Student: The target is a MobA-like NTP transferase domain-containing protein from Burkholderiales: MSELPTLIILAESESRHLADGPHLASTTTAPGLLAGLDTVHHTIRKGLASGLQVLLVAPPMVAAQAHHLLPADRVILLPESHAPSIAASNDQMALGVAIAVISSARSPGWLLLPGDMPLLQADTLKTMGQAVTQESLVFPEYRHRRGHPVGFSAEFYSELIRLQRERDLQRLLAQYPARGVEVDDAGILMTQDTHSSLALFRTVLQGHAGLNAQH

The starting minibinder is: SEAAKMLLEWFKQFDKEEARQILQNMYSDVMEEAEEEAAKTGDLEALEEVKAIYRERFEAFKKAVLAQLPN

Structure prediction before any mutation:
Amino acid sequence: MSELPTLIILAESESRHLADGPHLASTTTAPGLLAGLDTVHHTIRKGLASGLQVLLVAPPMVAAQAHHLLPADRVILLPESHAPSIAASNDQMALGVAIAVISSARSPGWLLLPGDMPLLQADTLKTMGQAVTQESLVFPEYRHRRGHPVGFSAEFYSELIRLQRERDLQRLLAQYPARGVEVDDAGILMTQDTHSSLALFRTVLQGHAGLNAQH
Amino acid sequence: SEAAKMLLEWFKQFDKEEARQILQNMYSDVMEEAEEEAAKTGDLEALEEVKAIYRERFEAFKKAVLAQLPN
């Protein structure tokens, strides 16, 4: 009996997620803060709903906020970093993938998913899990555009456990042909950037009159 | 509202087919959240009223999003 494929969710801190935006200082209102946390929680919930095994790779602050969704043995803490740059953060994510793969060595395959993709559908994750057991390297495609997650079959174990830097992962992806898996899900292309689109959408449906009355 | 303006601007990066799919995904997620909350409280009559309001606002917002996009 083979184990289920493993979804590895790669969650960055709120500050690193916004590092490419125009403002690192917290000038956004409460919707911006709630949107960041909501994004990671929604992504985890979609992973759980897919029926795949879920591992979270996250820095301590994000991991602490997710403990109510996942037991501790499903959380891979990133090492503390004393060089807080985007490049160092990306390298720590690559190392986190290696640790997560070691922790799931019996898995028939791994899906790597950024933690800021709350609009991706659980059925897409199920489809990608099935595909990764049948093909070496897979990506979902929506209308001929590749998205997330990327899937690696179990044959990549030795290469994945040696990842130390983001460039190692990029080199691995460039070395092997990848199969596109057609999905009817635009959510595979959708990362959150400056503002969480789902939190803004929730606000729009809840109504303007309520917001005006409060402030 | 400011939330609506920000979200309309965010949707400009998509064509109509992409925007329609994303809007439907967002709508489904918010409706599932409302159903989960109602299950905790047991107030199913309030749920049906909220869903009706959300549907009306969703259709109006969807129309605004799609009107600003190319075919």

Tutor: Every structure and outcome here is a computed prediction, untested by experiment.

Student: Does L to I at position 7 make a stronger or weaker binder?

Tutor: Weaker, by prediction. Both side chains, on the binder's first helix, touch target S197, L200 and F201. Isoleucine branches nearer the backbone and may fit less comfortably. The starting design remains the parent sequence, which changes only when a round improves on it.

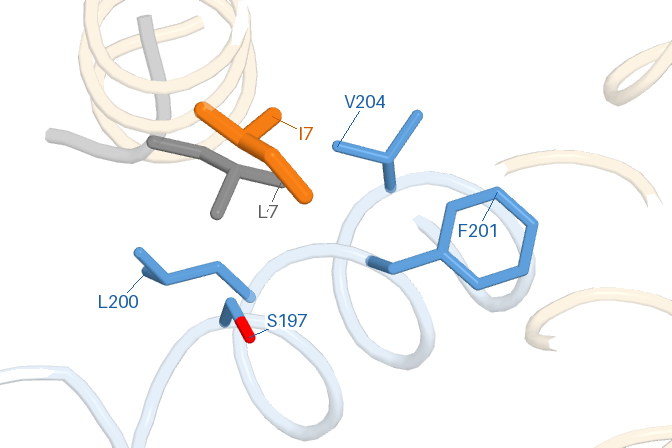
L to I at position 7, with the old side chain gray, the new one orange, and target S197, L200, F201 and V204 blue. Only one of the repeated predictions is pictured each time, with dashes for its possible hydrogen bonds; the discussion ignores those that don't recur across predictions.

Student: Can I order E to W at position 17 without worrying about losing binding?

Tutor: No, predicted binding drops sharply. Binder E17, on the second helix, forms a salt bridge with target R143, which tryptophan cannot do. The variant has no reliable placement, so its new contacts are unknown.

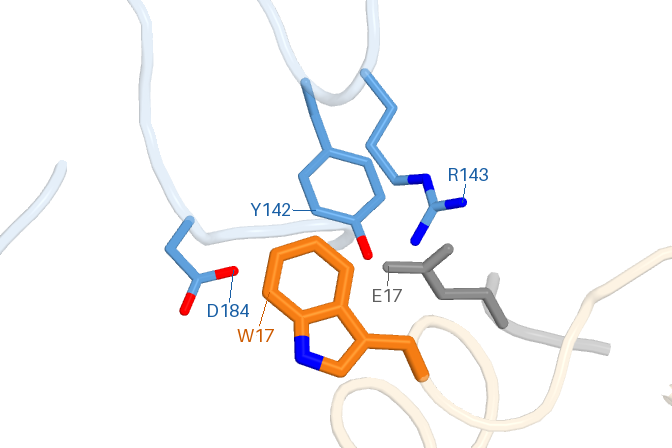
E to W at position 17, with target Y142, R143 and D184.

Student: Should E to I at position 17, Q to H at position 21 and N to D at position 25 together be considered a gain of binding?

Tutor: No, a large loss is predicted. Binder I17 touches target R143 without the salt bridge. Binder H21 hydrogen-bonds to target Y142 instead of the D184 backbone. Binder D25 puts negative charge beside target D185, formerly a hydrogen-bond partner. Any of these could contribute.

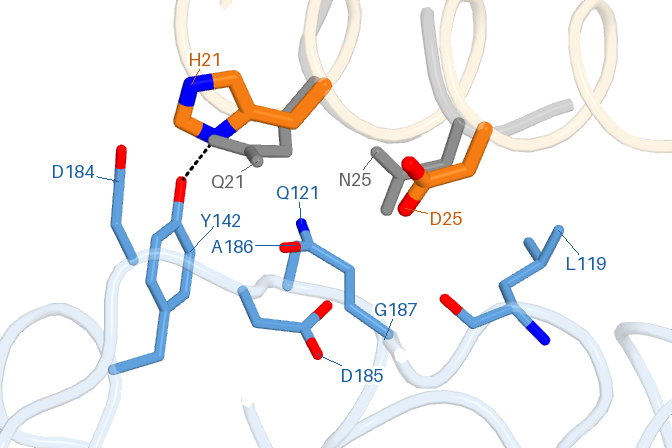
Q to H at position 21 and N to D at position 25, with target L119, Y142, D184 and D185.

Student: Do M to F at position 26, D to I at position 29 and F to L at position 61 make the binder stickier?

Tutor: Yes, stickier in the prediction. Binder F26 keeps methionine's contacts with target L119, S197, L198 and F201 and adds T194. Binder I29 trades a salt bridge to target K46 for packing against H42, P118 and L198. On the third helix, binder L61 keeps target F201 but loses V204. Fuller hydrophobic packing plausibly helps, though no single mutation can be credited. All three enter the parent sequence.

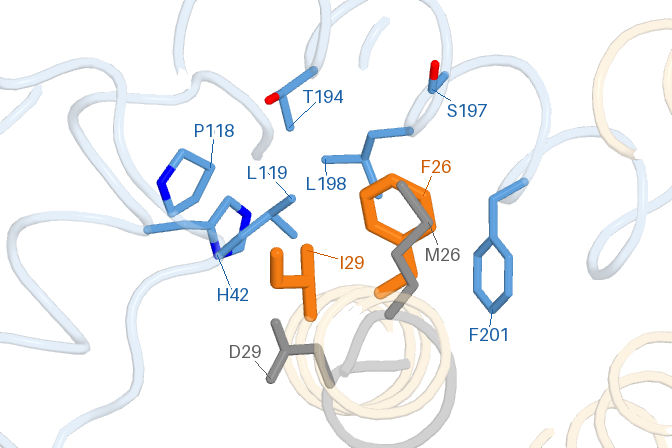
M to F at position 26 and D to I at position 29, with target H42, P118, L119, L198 and F201.

Student: Tighter or looser after N to F at position 25, Y to F at position 54 and L to F at position 61?

Tutor: Looser, as modelled. Binder F25 rests against target P118 and L119 but gives up hydrogen bonds to K46 and the L119 backbone. Binder F54 adds target L211, and binder F61 regains target V204. Elsewhere, binder E33 loses target H42. The added packing apparently fails to compensate.

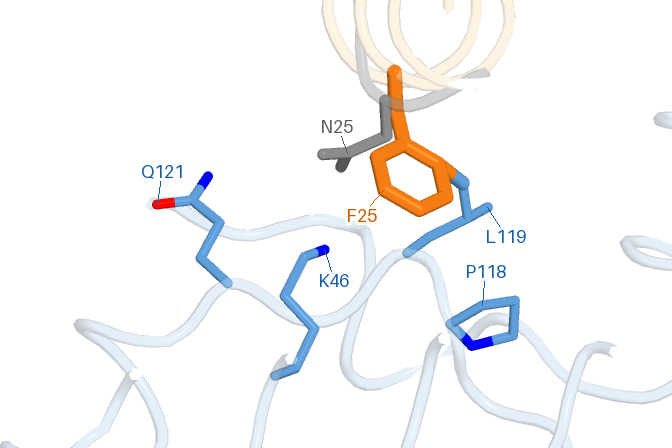
N to F at position 25, with target K46, P118, L119 and Q121.

Student: Is the variant with F to Y at position 58 stronger or weaker than the parent sequence?

Tutor: Neither, it is predicted to be about on par. Either ring lies against target F201, and the hydroxyl finds no target partner. Binder F58 stays.

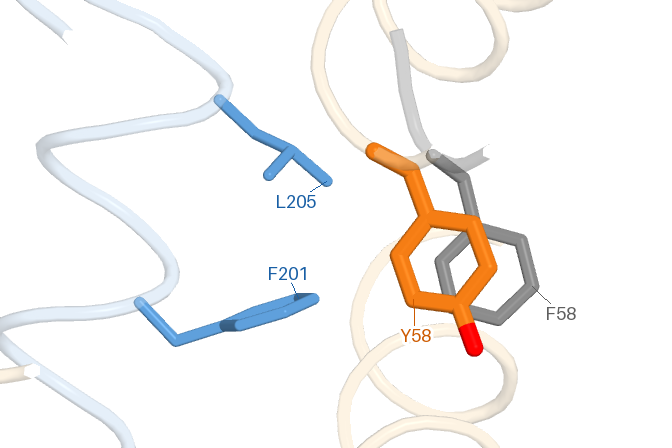
F to Y at position 58, with target F201 and L205.

Student: Can I order F to W at position 58 without losing binding?

Tutor: Yes, binding is expected to hold steady. The larger ring keeps target F201 and reaches L205, while binder E18 loses its salt bridge to target R143. The position seems tolerant of different aromatics, and the parent sequence is unchanged.

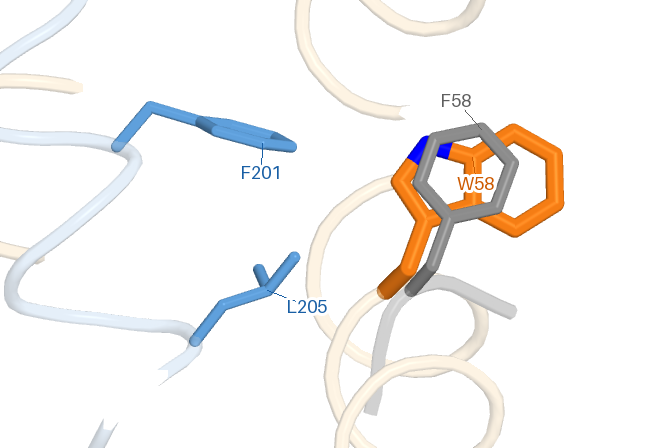
F to W at position 58, with target F201 and L205.

Student: Is N to H at position 25 a gain-of-binding mutation?

Tutor: No, it is predicted to lose binding. Histidine still touches target L119 but lacks asparagine's hydrogen bonds to that backbone and to target K46. A ring may be too bulky here.

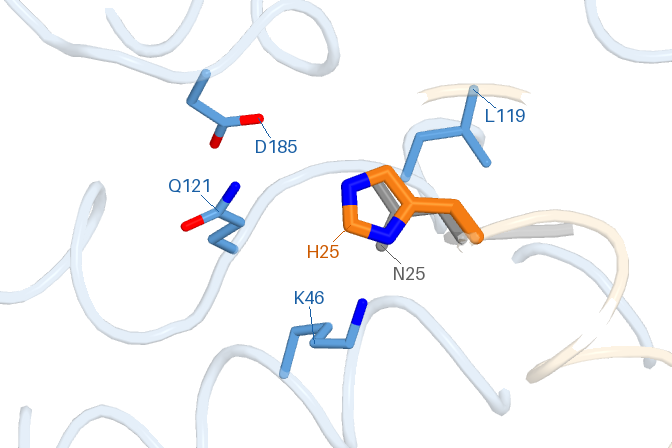
N to H at position 25, with target K46, L119, Q121 and D185.

Student: Does D to K at position 15 make the binder stickier?

Tutor: No, less sticky by prediction. Binder D15, in the loop between the first two helices, forms a salt bridge with target R143. Lysine puts two positive charges together, probably turning attraction into repulsion.

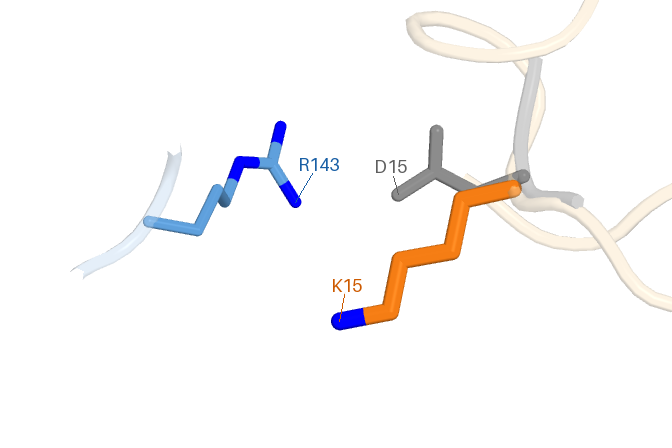
D to K at position 15, with target R143.

Student: Tighter or looser after A to G at position 19?

Tutor: Tighter, as computed. Neither residue makes a lasting target contact from this spot on the second helix, so the contacts do not explain it. G19 joins the parent sequence.

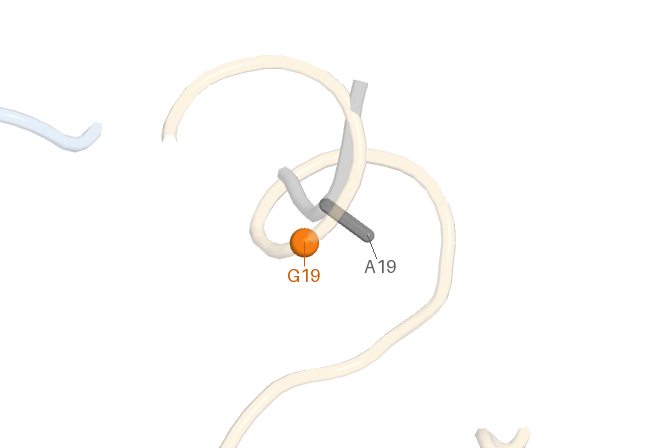
A to G at position 19, with no target residue near enough to show.

Student: Stronger or weaker with Q to Y at position 21?

Tutor: Much weaker, by prediction. Binder Q21 hydrogen-bonds to target D184 and the A186 backbone. Tyrosine bonds instead to target D185 and the L119 backbone, while binder N25 loses its own bond to that backbone. Glutamine's particular reach and bonding geometry seem to matter.

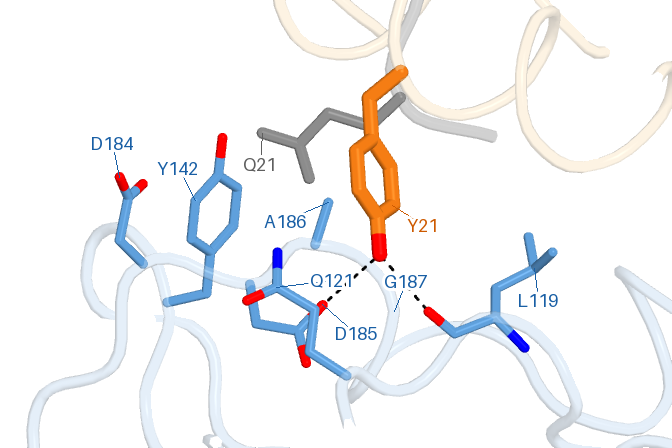
Q to Y at position 21, with target L119, D184, D185 and A186.

Student: Can I order S to Y at position 1 without risking binding?

Tutor: No, binding is expected to drop. The binder's terminal serine only grazes target A209 and G210, and tyrosine finds no consistent partner. Such faint contacts offer little explanation.

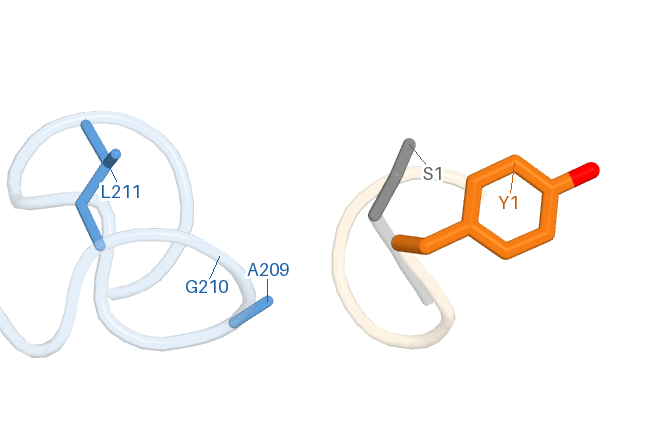
S to Y at position 1, with target A209, G210 and L211.

Student: Should R to D at position 57 count as a gain of binding?

Tutor: No, the predicted effect is neutral. Binder R57, on the third helix, lies against target L205 and hydrogen-bonds to the backbone of L205, Q206 and G207. Aspartate instead meets target H208 and bonds to the A209 backbone, perhaps an even trade. The parent sequence keeps R57.

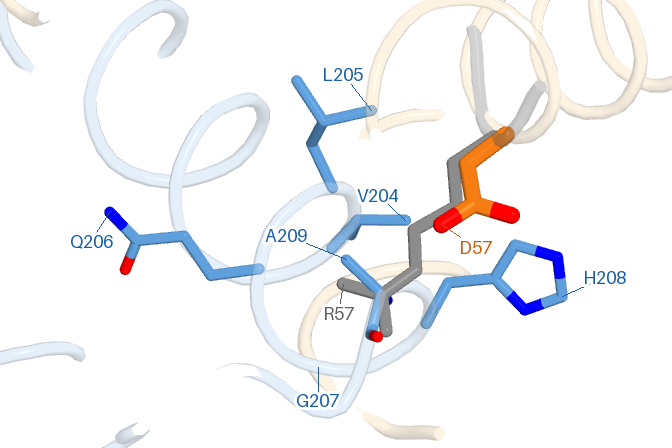
R to D at position 57, with target residues V204 through A209.

Student: Do Q to N at position 21, I to A at position 22 and R to I at position 57 make it stickier?

Tutor: No, far less sticky in the prediction. The shorter binder N21 loses glutamine's hydrogen bonds and just brushes target A186. Binder A22 touches target M190 where isoleucine touched L119. Binder I57 keeps target L205, but its side chain cannot hydrogen-bond. The lost bonds may matter, though the mutations' effects cannot be separated.

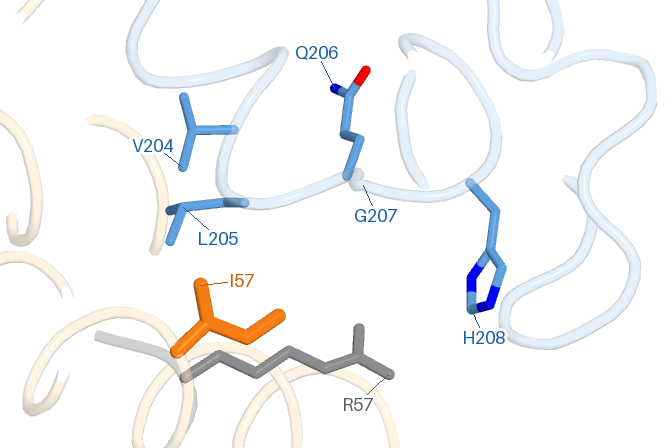
R to I at position 57, with target residues V204 through H208.

Student: Tighter or looser after N to A at position 25?

Tutor: Tighter, as modelled. Alanine stays against target L119 without the backbone hydrogen bond, and binder W10 gains contact with target M190. Histidine also loses that bond yet fares worse, so small size and alanine's preference for helices may count for more. A25 enters the parent sequence.

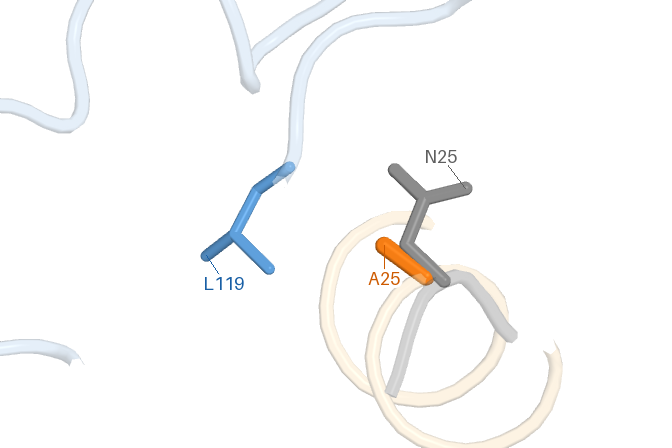
N to A at position 25, with target L119.

Student: Is the binder stronger or weaker with L to F at position 7?

Tutor: Weaker, by prediction. Phenylalanine keeps target L200 and F201 but loses S197. As with isoleucine, binder Y27 also loses target F201, suggesting that leucine's shape suits the surrounding packing. Binder L7 stays.

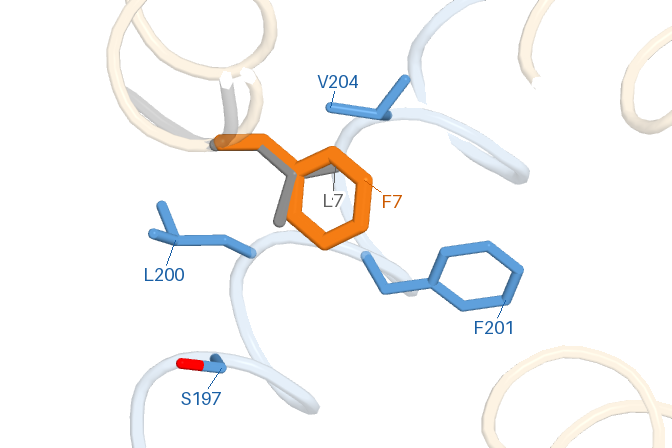
L to F at position 7, with target S197, L200, F201 and V204.

Student: Which design comes out best?

Tutor: The one carrying G19, A25, F26, I29 and L61, predicted to bind far better than the start, with a confidently modelled interface: SEAAKMLLEWFKQFDKEEGRQILQAFYSIVMEEAEEEAAKTGDLEALEEVKAIYRERFEALKKAVLAQLPN

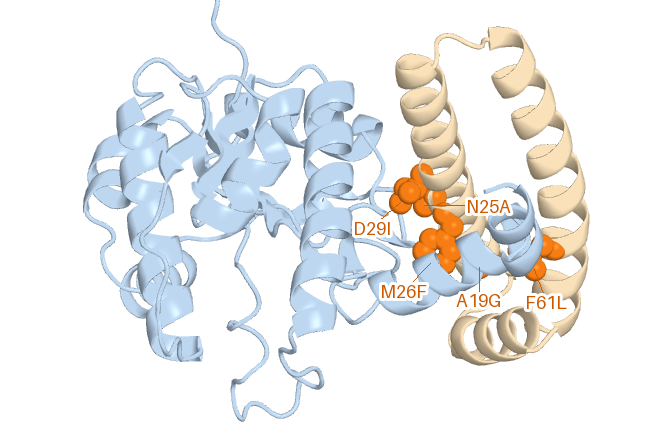
The whole final complex, with the target pale blue, the binder pale orange and the mutated side chains as orange spheres.

Student: What does this target want from a binder?

Tutor: The predictions favor hydrophobic cover over target L119, L198, L200, F201 and L205. The binder supplies it with leucine at 7, an aromatic at 58, V30, and the jointly introduced F26, I29 and L61. Alanine is favored at binder position 25, as is glycine at 19, for unclear reasons.

Around that patch, they favor matched polar partners: acidic binder residues near target R143, and binder Q21 bonding to target D184 and the A186 backbone. Binder E32, E33 and E36 also form modelled salt bridges with target R45 or R202, though no round tests them. On the binder, the predictions argue against positive charge at 15, tryptophan at 17, rings at 21 or 25, tyrosine at 1, and isoleucine or phenylalanine at 7.